A phenylalanine ring on a strand, just past a loop glycine, marks this site on a beta-galactosidase galactose-binding domain-containing protein from Timema. Our binder is an antibody Fv. Every complex here is modeled, and every binding outcome is a prediction rather than a measurement.

Target: MYRVTVDVSSPHDTFLDMSSWGKGNVFVNGFNVGRYFPAAGPAKTLYIPAPLLNAGTNEILVFELFTPASQLVFRETPILG

Starting binder: VH: QVQLVQSGAEVKKPGSSVKVSCKASGGNFRSFEISWVRQAPGQGLEWMGSIIVYSGTTNYAQKFQGRVTITADESTSTAYMELSSLRSEDTAVYYCARLLLSSDDHWGQGTLVTVSS VL: DIQMTQSPSSVSASVGDRVTITCRASQGIGEILNWYQQKPGKAPKLLIYAADILNSGVPSRFSGSGSGTDFTLTISSLQPEDFATYYCQQLDDLFTFGQGTKVEIK

Predicted complex (target, then binder):
């Protein structure tokens, strides 16, 4: 399990870039945002709707089954393909 | 601080329906997934279903599929659970809760629903 | 549906005893498991989230362990205020509670 704390000044819709991660599940502020498996499908990102983010401190938990990445990257658009 | 406050106790006859409310204060209601969990006297906790407020997505436990309806009203920051075709076995305390994988989980105070002839 | 099976159903123990409660998932859930304490007439209270992370304000005598299908809650030295029923809960696929374990103090 990997825990990341992120400060967000103005919450808006965003995407977690999971393209460097293996396979697992992500929780944002304790909410299940879903599973990722970038090697298996075109979708490389997990969508995070703005309502799930706090202004200020946010906690992200990543439950990786295979190969973790060294960083958790946010993007303004999805990565497909 | 987030608070979840539920409607008062109810006494119902078999075959009727009950609708329990759960009003949230504090926090961002659109960010919530509100679950309903019941507990019959002397028994364990049983998850019934949930609603994700911002999307309106609902999920129901198989046991309650077809009898339970969960809704949310963003304008009043209130979630509702309606259970139909009540039986005496539905006598329980009904909780609304935010079930989270974090320190921020919250539970309502519970609503006793008694089903008797 | 992921089923959660707790054991024992109840335990009777003395103050100062070590109490161990187990929880088994019907399929692998990683570490995506919470433990709750419930006292009579009260809503459940979160003790541990993500299998082993103590909630704020929970005494260090409580600990959790496990991953996959087998999980353990341990009270290292039982105190009078620990008389309660304990529930595990998975959050991997929707939500499911274990049946509960009642801890009674002799």
């Amino acid at each position: 399990m990997y825990r990341v704390t992120v400060d967000v000044s103005s919450p808006h819709d965003t995407f977690l870039d999971m393209s460097s991660w293996g396979k697992g599940n992500v929780f944002v502020n304790g909410f299940n945002v879903g599973r990722y498996f970038p090697a298996a499908g075109p979708a490389k990102t997990l969508y995070i709707p703005a309502p799930l983010l706090n202004a200020g401190t946010n906690e992200i938990l990543v439950f990786e089954l295979f190969t973790p990445a060294s960083q958790l990257v946010f993007r303004e658009t999805p990565i497909l393909g | 601080q987030v608070q979840l406050v539920q409607s008062g106790a109810e006494v119902k006859k078999p075959g009727s329906s009950v609708k329990v409310s759960c009003k949230a204060s504090g926090g961002n209601f659109r960010s919530f997934e509100i679950s309903w969990v019941r507990q019959a006297p002397g028994q364990g906790l049983e998850w019934m279903g949930s609603i994700i407020v911002y999307s309106g997505t609902t999920n129901y436990a198989q046991k309650f599929q077809g009898r339970v309806t969960i809704t949310a009203d963003e304008s009043t920051s209130t979630a509702y659970m309606e259970l139909s075709s009540l039986r005496s076995e539905d006598t329980a305390v009904y909780y609304c809760a935010r079930l989270l994988l974090s320190s921020d989980d919250h539970w309502g105070q519970g609503t006793l629903v008694t089903v008797s002839s | 549906d992921i089923q959660m099976t707790q054991s024992p159903s109840s335990v009777s123990a003395s103050v100062g005893d070590r109490v161990t409660i187990t929880c088994r998932a019907s399929q692998g859930i990683g570490e995506i498991l919470n433990w709750y304490q419930q006292k009579p007439g009260k809503a459940p209270k979160l003790l541990i989230y993500a299998a082993d992370i103590l909630n704020s304000g929970v005494p260090s005598r409580f600990s959790g362990s496990g991953s996959g299908t087998d999980f353990t809650l341990t009270i290292s030295s039982l105190q009078p205020e620990d008389f309660a029923t304990y529930y595990c809960q998975q959050l991997d696929d929707l939500f499911t509670f274990g049946q509960g374990t009642k801890v009674e103090i002799k």

Numbering runs sequentially along each chain. Binder residues are marked heavy or light; the rest belong to the target.

That ring is Phe31. Pro49, Pro51 and Leu52 form one nearby nonpolar patch, and Phe27, Leu61 and Phe63 form another. We compare each variant with the baseline, the best design so far.

Heavy Ser31, in CDR-H1, grazes Phe31, Pro51 and Leu52. Would you class Ser31Gly as affinity-enhancing, affinity-reducing or neutral?

Prediction: affinity-enhancing, and this becomes the baseline. Glycine only brushes Pro51 and Leu52, and heavy Leu101 loses Leu61. The contacts do not explain the gain, though glycine may let the loop settle more comfortably.

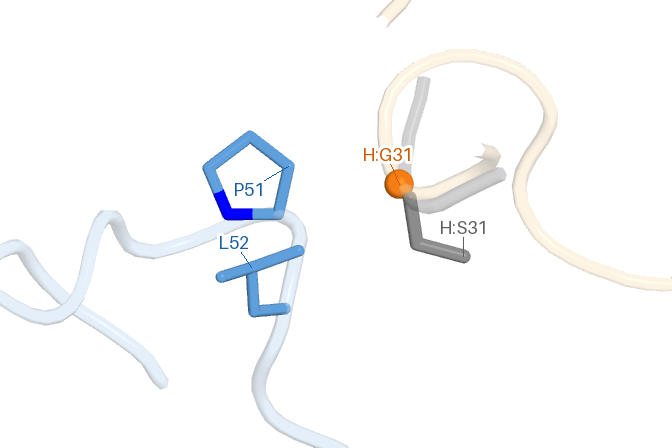
Heavy Ser31Gly beside Pro51 and Leu52, with the old side chain gray, the new orange and target residues blue. Throughout, dashed lines are the polar contacts of just the one model drawn; the text counts only contacts that most of the models share.

Is heavy Gly31Tyr, which puts a ring where glycine skims Pro51 and Leu52, deleterious to binding?

Prediction: yes, deleterious. Tyrosine packs on Pro49 and Pro51, but despite other gains, heavy Arg30 loses Pro51, and heavy Glu33 and Ile52 lose Phe31. Its bulk probably displaces its neighbors.

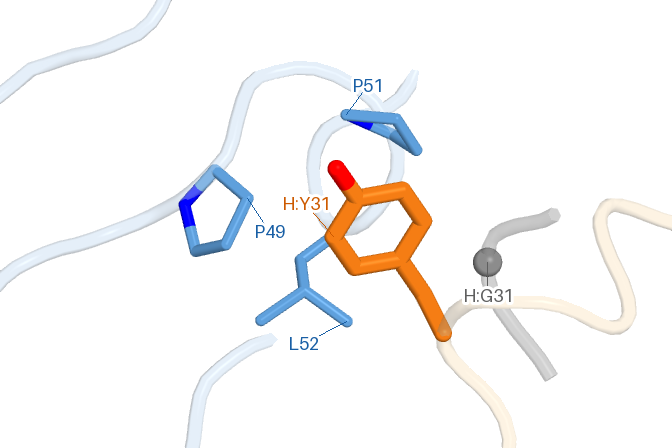
Heavy Gly31Tyr with Pro49, Pro51 and Leu52.

Heavy Arg30 rests on Pro51, and light Glu31, in CDR-L1, on Phe63. Are heavy Arg30Ser and light Glu31Ser together likely to make the binder stickier?

Prediction: no, far less sticky. No reliable bound arrangement emerges. Serine may be too short for either contact, but we cannot separate the mutations.

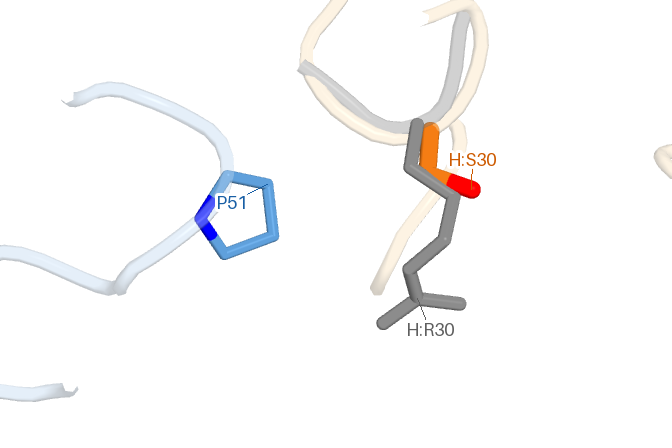
Heavy Arg30Ser near Pro51, laid onto the baseline pose.

Light Glu31 touches Phe63, while light Ile32 touches Phe27 and Phe63. How would you classify light Glu31Ser plus Ile32Val?

Prediction: affinity-reducing. Both replacements keep those partners, so the contacts offer no clear explanation. Smaller side chains may cover the rings less fully.

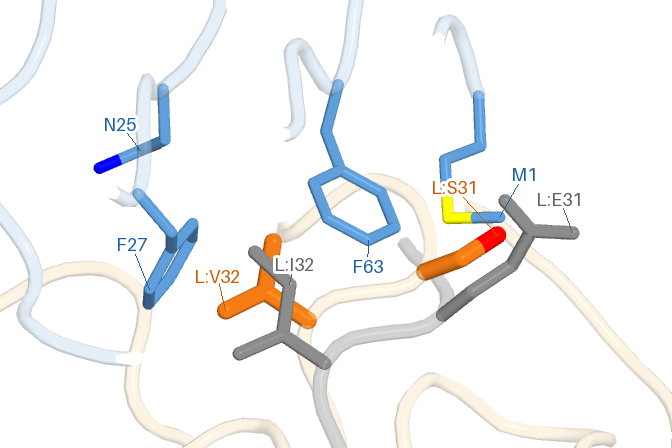
Light Glu31Ser and Ile32Val with Met1, Asn25, Phe27 and Phe63.

Heavy Leu101, in CDR-H3, packs on Phe27, Gly30 and Phe63 and shares a backbone hydrogen bond with Gly30. Light Asp92, in CDR-L3, makes backbone hydrogen bonds to Asn32 and Arg35 and a salt bridge with Arg35. Is heavy Leu101Val with light Asp92Val deleterious?

Prediction: yes, deleterious. Heavy Val101 keeps the rings and the hydrogen bond but stops packing on Gly30, and light Val92 holds only Asn32. Shorter reach or the lost charge pair could outweigh new light-chain packing on Asn25 and Phe63.

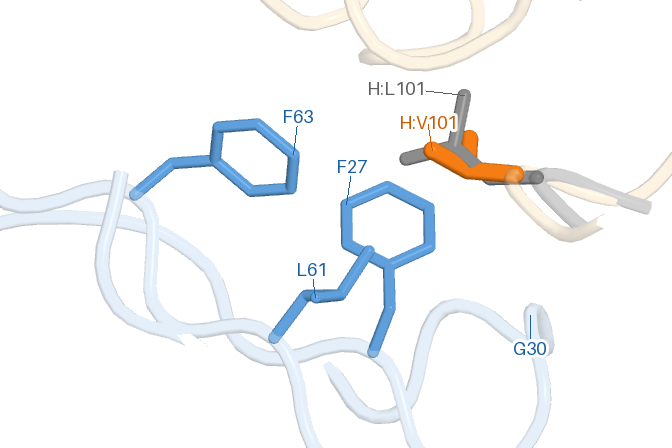
Heavy Leu101Val with Phe27, Gly30, Leu61 and Phe63.

Return to heavy Arg30 on Pro51 and light Glu31 on Phe63. Would heavy Arg30Asp with light Glu31Thr make the binder stickier?

Prediction: no, much less sticky, with no trustworthy pose. Since the variant changing light Glu31 and Ile32 kept its pose, suspicion falls on losing the arginine, whose long aliphatic stem can lie against proline. That remains an inference.

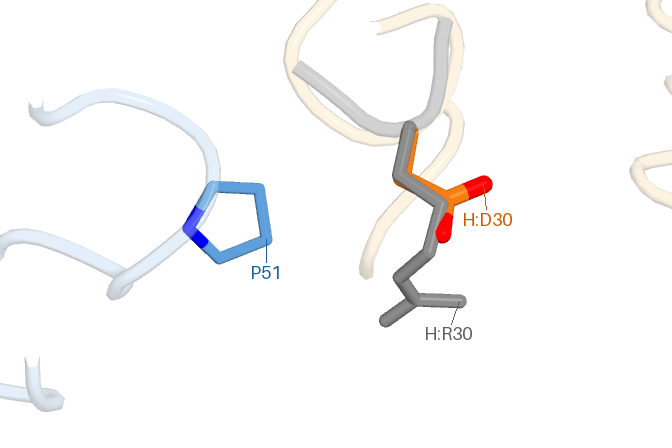
Heavy Arg30Asp near Pro51.

Heavy Tyr54, in CDR-H2, covers Pro49, Pro51 and Leu52. Is Tyr54Gly enhancing, reducing or neutral for affinity?

Prediction: affinity-reducing. Glycine makes no lasting contact, and light Asp92 loses its bond to Asn32. Gains elsewhere apparently cannot compensate for uncovering this nonpolar patch.

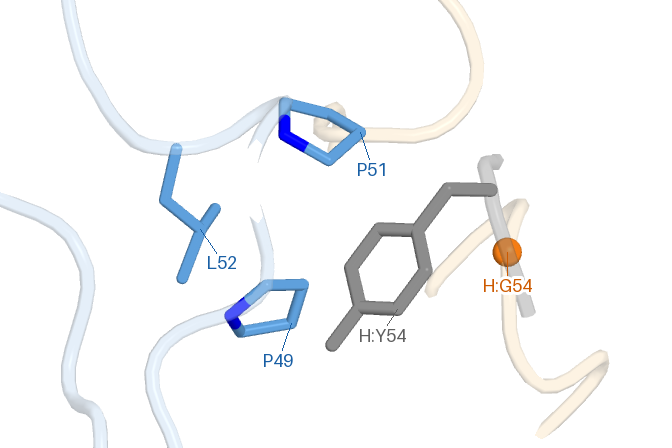
Heavy Tyr54Gly with Pro49, Pro51 and Leu52.

Take that same tyrosine, along with heavy Leu100, which lies on Gly30. Is heavy Tyr54Leu plus Leu100Gln deleterious?

Prediction: no, roughly neutral, so the baseline stays. Heavy Leu54 holds only Pro49, heavy Gln100 still meets Gly30, and light Tyr49 gains a hydrogen bond to Arg3. Leucine may preserve enough nonpolar cover, though the mutations could offset each other.

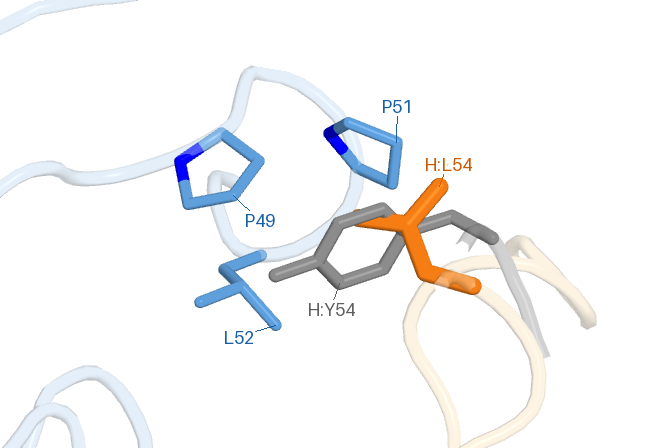
Heavy Tyr54Leu with Pro49, Pro51 and Leu52.

Heavy Glu33 leans on Phe31. Is Glu33Thr likely to make the binder stickier?

Prediction: no, likely unchanged, and we keep glutamate. Threonine also packs on the ring, suggesting that this contact needs no charge.

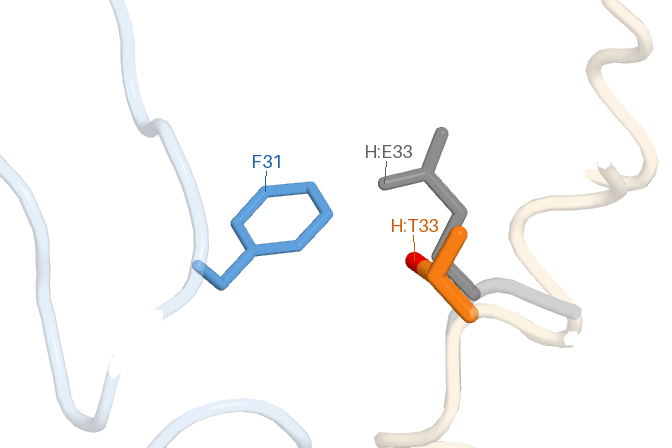
Heavy Glu33Thr against Phe31.

Heavy Ser102, in CDR-H3, barely reaches Asn29 and Gly30. Which way does Ser102Asp move affinity, if at all?

Prediction: sharply downward. Aspartate packs on both residues but brings its negative charge close to Glu59, so repulsion is the likely cause. Heavy Leu101 also stops packing on Gly30.

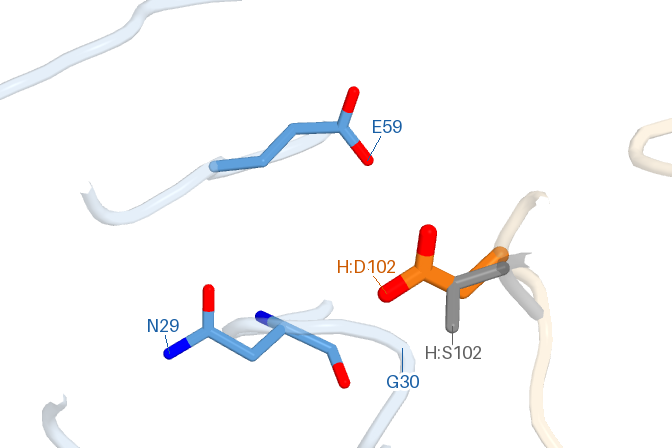
Heavy Ser102Asp with Asn29, Gly30 and Glu59.

Heavy Tyr54 spans Pro49, Pro51 and Leu52, and light Glu31 meets Phe63. Does heavy Tyr54Lys with light Glu31Asp harm binding?

Prediction: yes, it is deleterious. Lysine retains only Pro49, while aspartate still touches Phe63. Leucine had the same reduced reach, so charge beside a nonpolar patch, or the shortened light-chain residue, may be responsible.

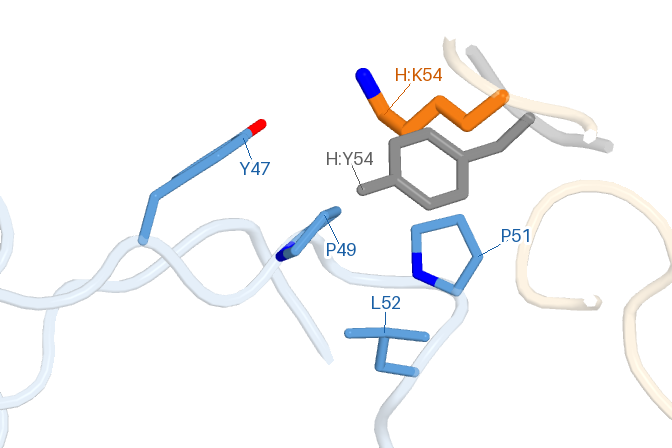
Heavy Tyr54Lys with Tyr47, Pro49, Pro51 and Leu52.

Back at heavy Ser102, lightly touching Asn29 and Gly30, does Ser102Arg make the binder stickier?

Prediction: no, about the same, and serine stays. Arginine packs on both and hydrogen-bonds to the Asn29 backbone. Heavy Leu101 again loses its Gly30 packing, which points to charge, rather than that loss or added bulk, as aspartate's problem.

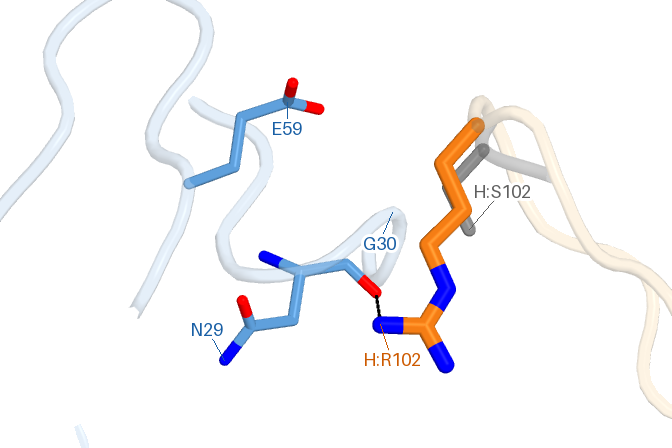
Heavy Ser102Arg with Asn29, Gly30 and Glu59.

Heavy Asn28, in CDR-H1, grazes Pro51, while heavy Leu101 engages Phe27, Gly30 and Phe63. How would you classify heavy Asn28Met plus Leu101Thr?

Prediction: strongly affinity-reducing, without a dependable pose. A short, polar threonine plausibly suits the aromatic patch poorly, but methionine may share the blame.

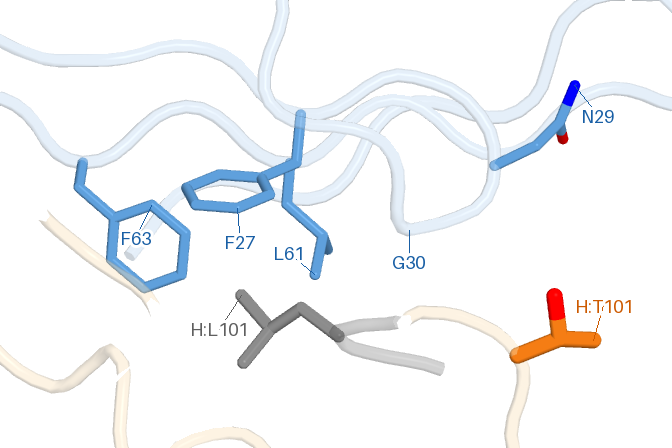
Heavy Leu101Thr with Phe27, Asn29, Gly30, Leu61 and Phe63, laid onto the baseline pose.

In CDR-H2, heavy Ile52 sits on Phe31, and heavy Tyr54 on Pro49, Pro51 and Leu52. Is heavy Ile52Phe with Tyr54Leu deleterious?

Prediction: no, it is advantageous, and both mutations enter the baseline. Heavy Phe52 reaches Phe31 and Leu52, while heavy Leu54 keeps Pro49. Heavy Asn28 gains Pro51, heavy Leu100 gains Phe31 and heavy Leu101 regains Leu61, although light Asp92 loses Asn32. The new ring may take over some of tyrosine's job, but the credit belongs to the pair.

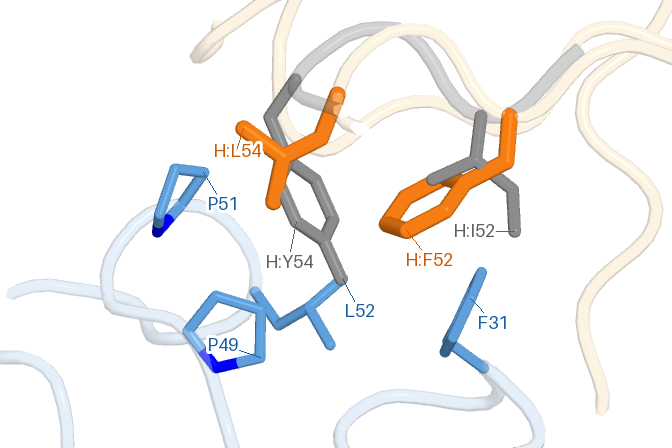
Heavy Ile52Phe and Tyr54Leu with Phe31, Pro49, Pro51 and Leu52.

Heavy Gly31 skims Pro51 and Leu52, and light Ile32 packs on Phe27 and Phe63. Is heavy Gly31Lys with light Ile32Val likely to be stickier?

Prediction: no, far less sticky, and the model cannot place it confidently. Lysine may crowd the helix bearing Pro51 and Leu52, with valine possibly adding to the cost.

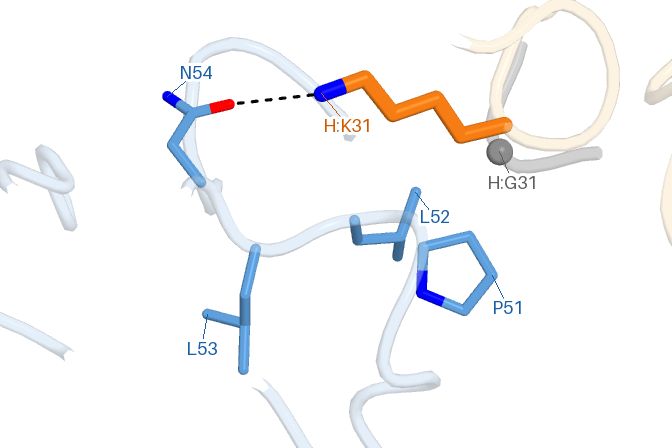
Heavy Gly31Lys near Pro51, Leu52, Leu53 and Asn54.

Heavy Phe52 bridges Phe31 and Leu52. Does Phe52Met enhance affinity, reduce it or leave it alone?

Prediction: it reduces affinity. Methionine keeps Phe31 but loses Leu52. This single mutation suggests that a broad, rigid ring spans the two better than a flexible chain.

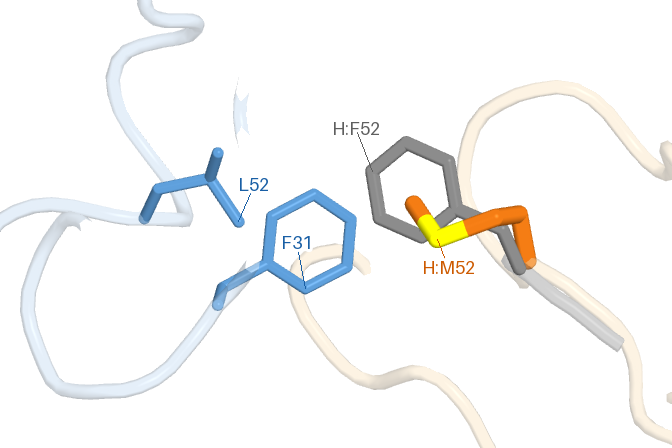
Heavy Phe52Met with Phe31 and Leu52.

Consider again heavy Gly31 by Pro51 and Leu52, and light Ile32 on Phe27 and Phe63. Is heavy Gly31Ser with light Ile32Val deleterious?

Prediction: yes, severely. Valine keeps both rings and serine packs on Pro51, but heavy Asn28 and Arg30 lose that proline, and heavy Leu100 loses Phe31. Even a small side chain may unsettle this loop, though valine's share is unknown.

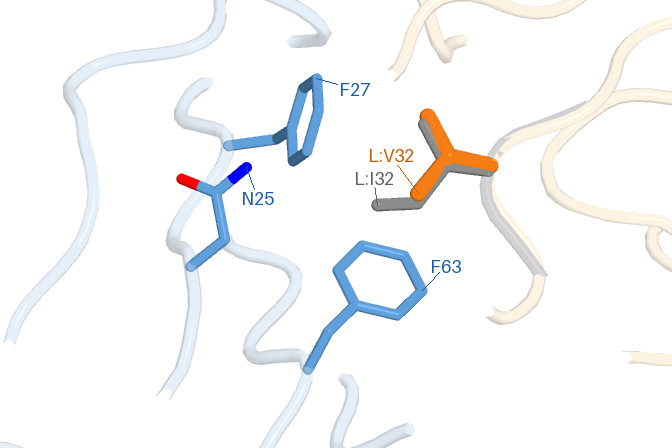
Light Ile32Val with Asn25, Phe27 and Phe63.

The best design overall carries heavy Ser31Gly, Ile52Phe and Tyr54Leu. It is predicted to bind better than the start, with moderate confidence in its interface.

Final binder: VH: QVQLVQSGAEVKKPGSSVKVSCKASGGNFRGFEISWVRQAPGQGLEWMGSIFVLSGTTNYAQKFQGRVTITADESTSTAYMELSSLRSEDTAVYYCARLLLSSDDHWGQGTLVTVSS VL: DIQMTQSPSSVSASVGDRVTITCRASQGIGEILNWYQQKPGKAPKLLIYAADILNSGVPSRFSGSGSGTDFTLTISSLQPEDFATYYCQQLDDLFTFGQGTKVEIK

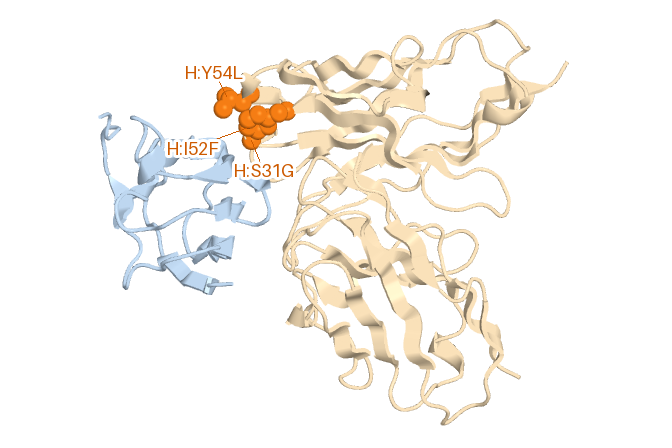
The final complex, target pale blue and binder pale orange, with side chains that differ from the start as orange spheres.

So what does this target want? The predictions favor nonpolar cover around Phe31 and the neighboring helix: an aromatic ring at heavy 52, a hydrophobic side chain at heavy 54, and glycine at heavy 31. Heavy 33 accepts glutamate or threonine.

On evidence from paired mutations only, they also favor keeping heavy Arg30 on Pro51, heavy Leu101 on the aromatic patch with its backbone bond to Gly30, light Glu31 and Ile32 against Phe63, and light Asp92 paired with Arg35.

They disfavor bulk at heavy 31, stripping the side chain from heavy 54, shortening the residues over Phe27 and Phe63, and placing a negative charge at heavy 102, next to Glu59.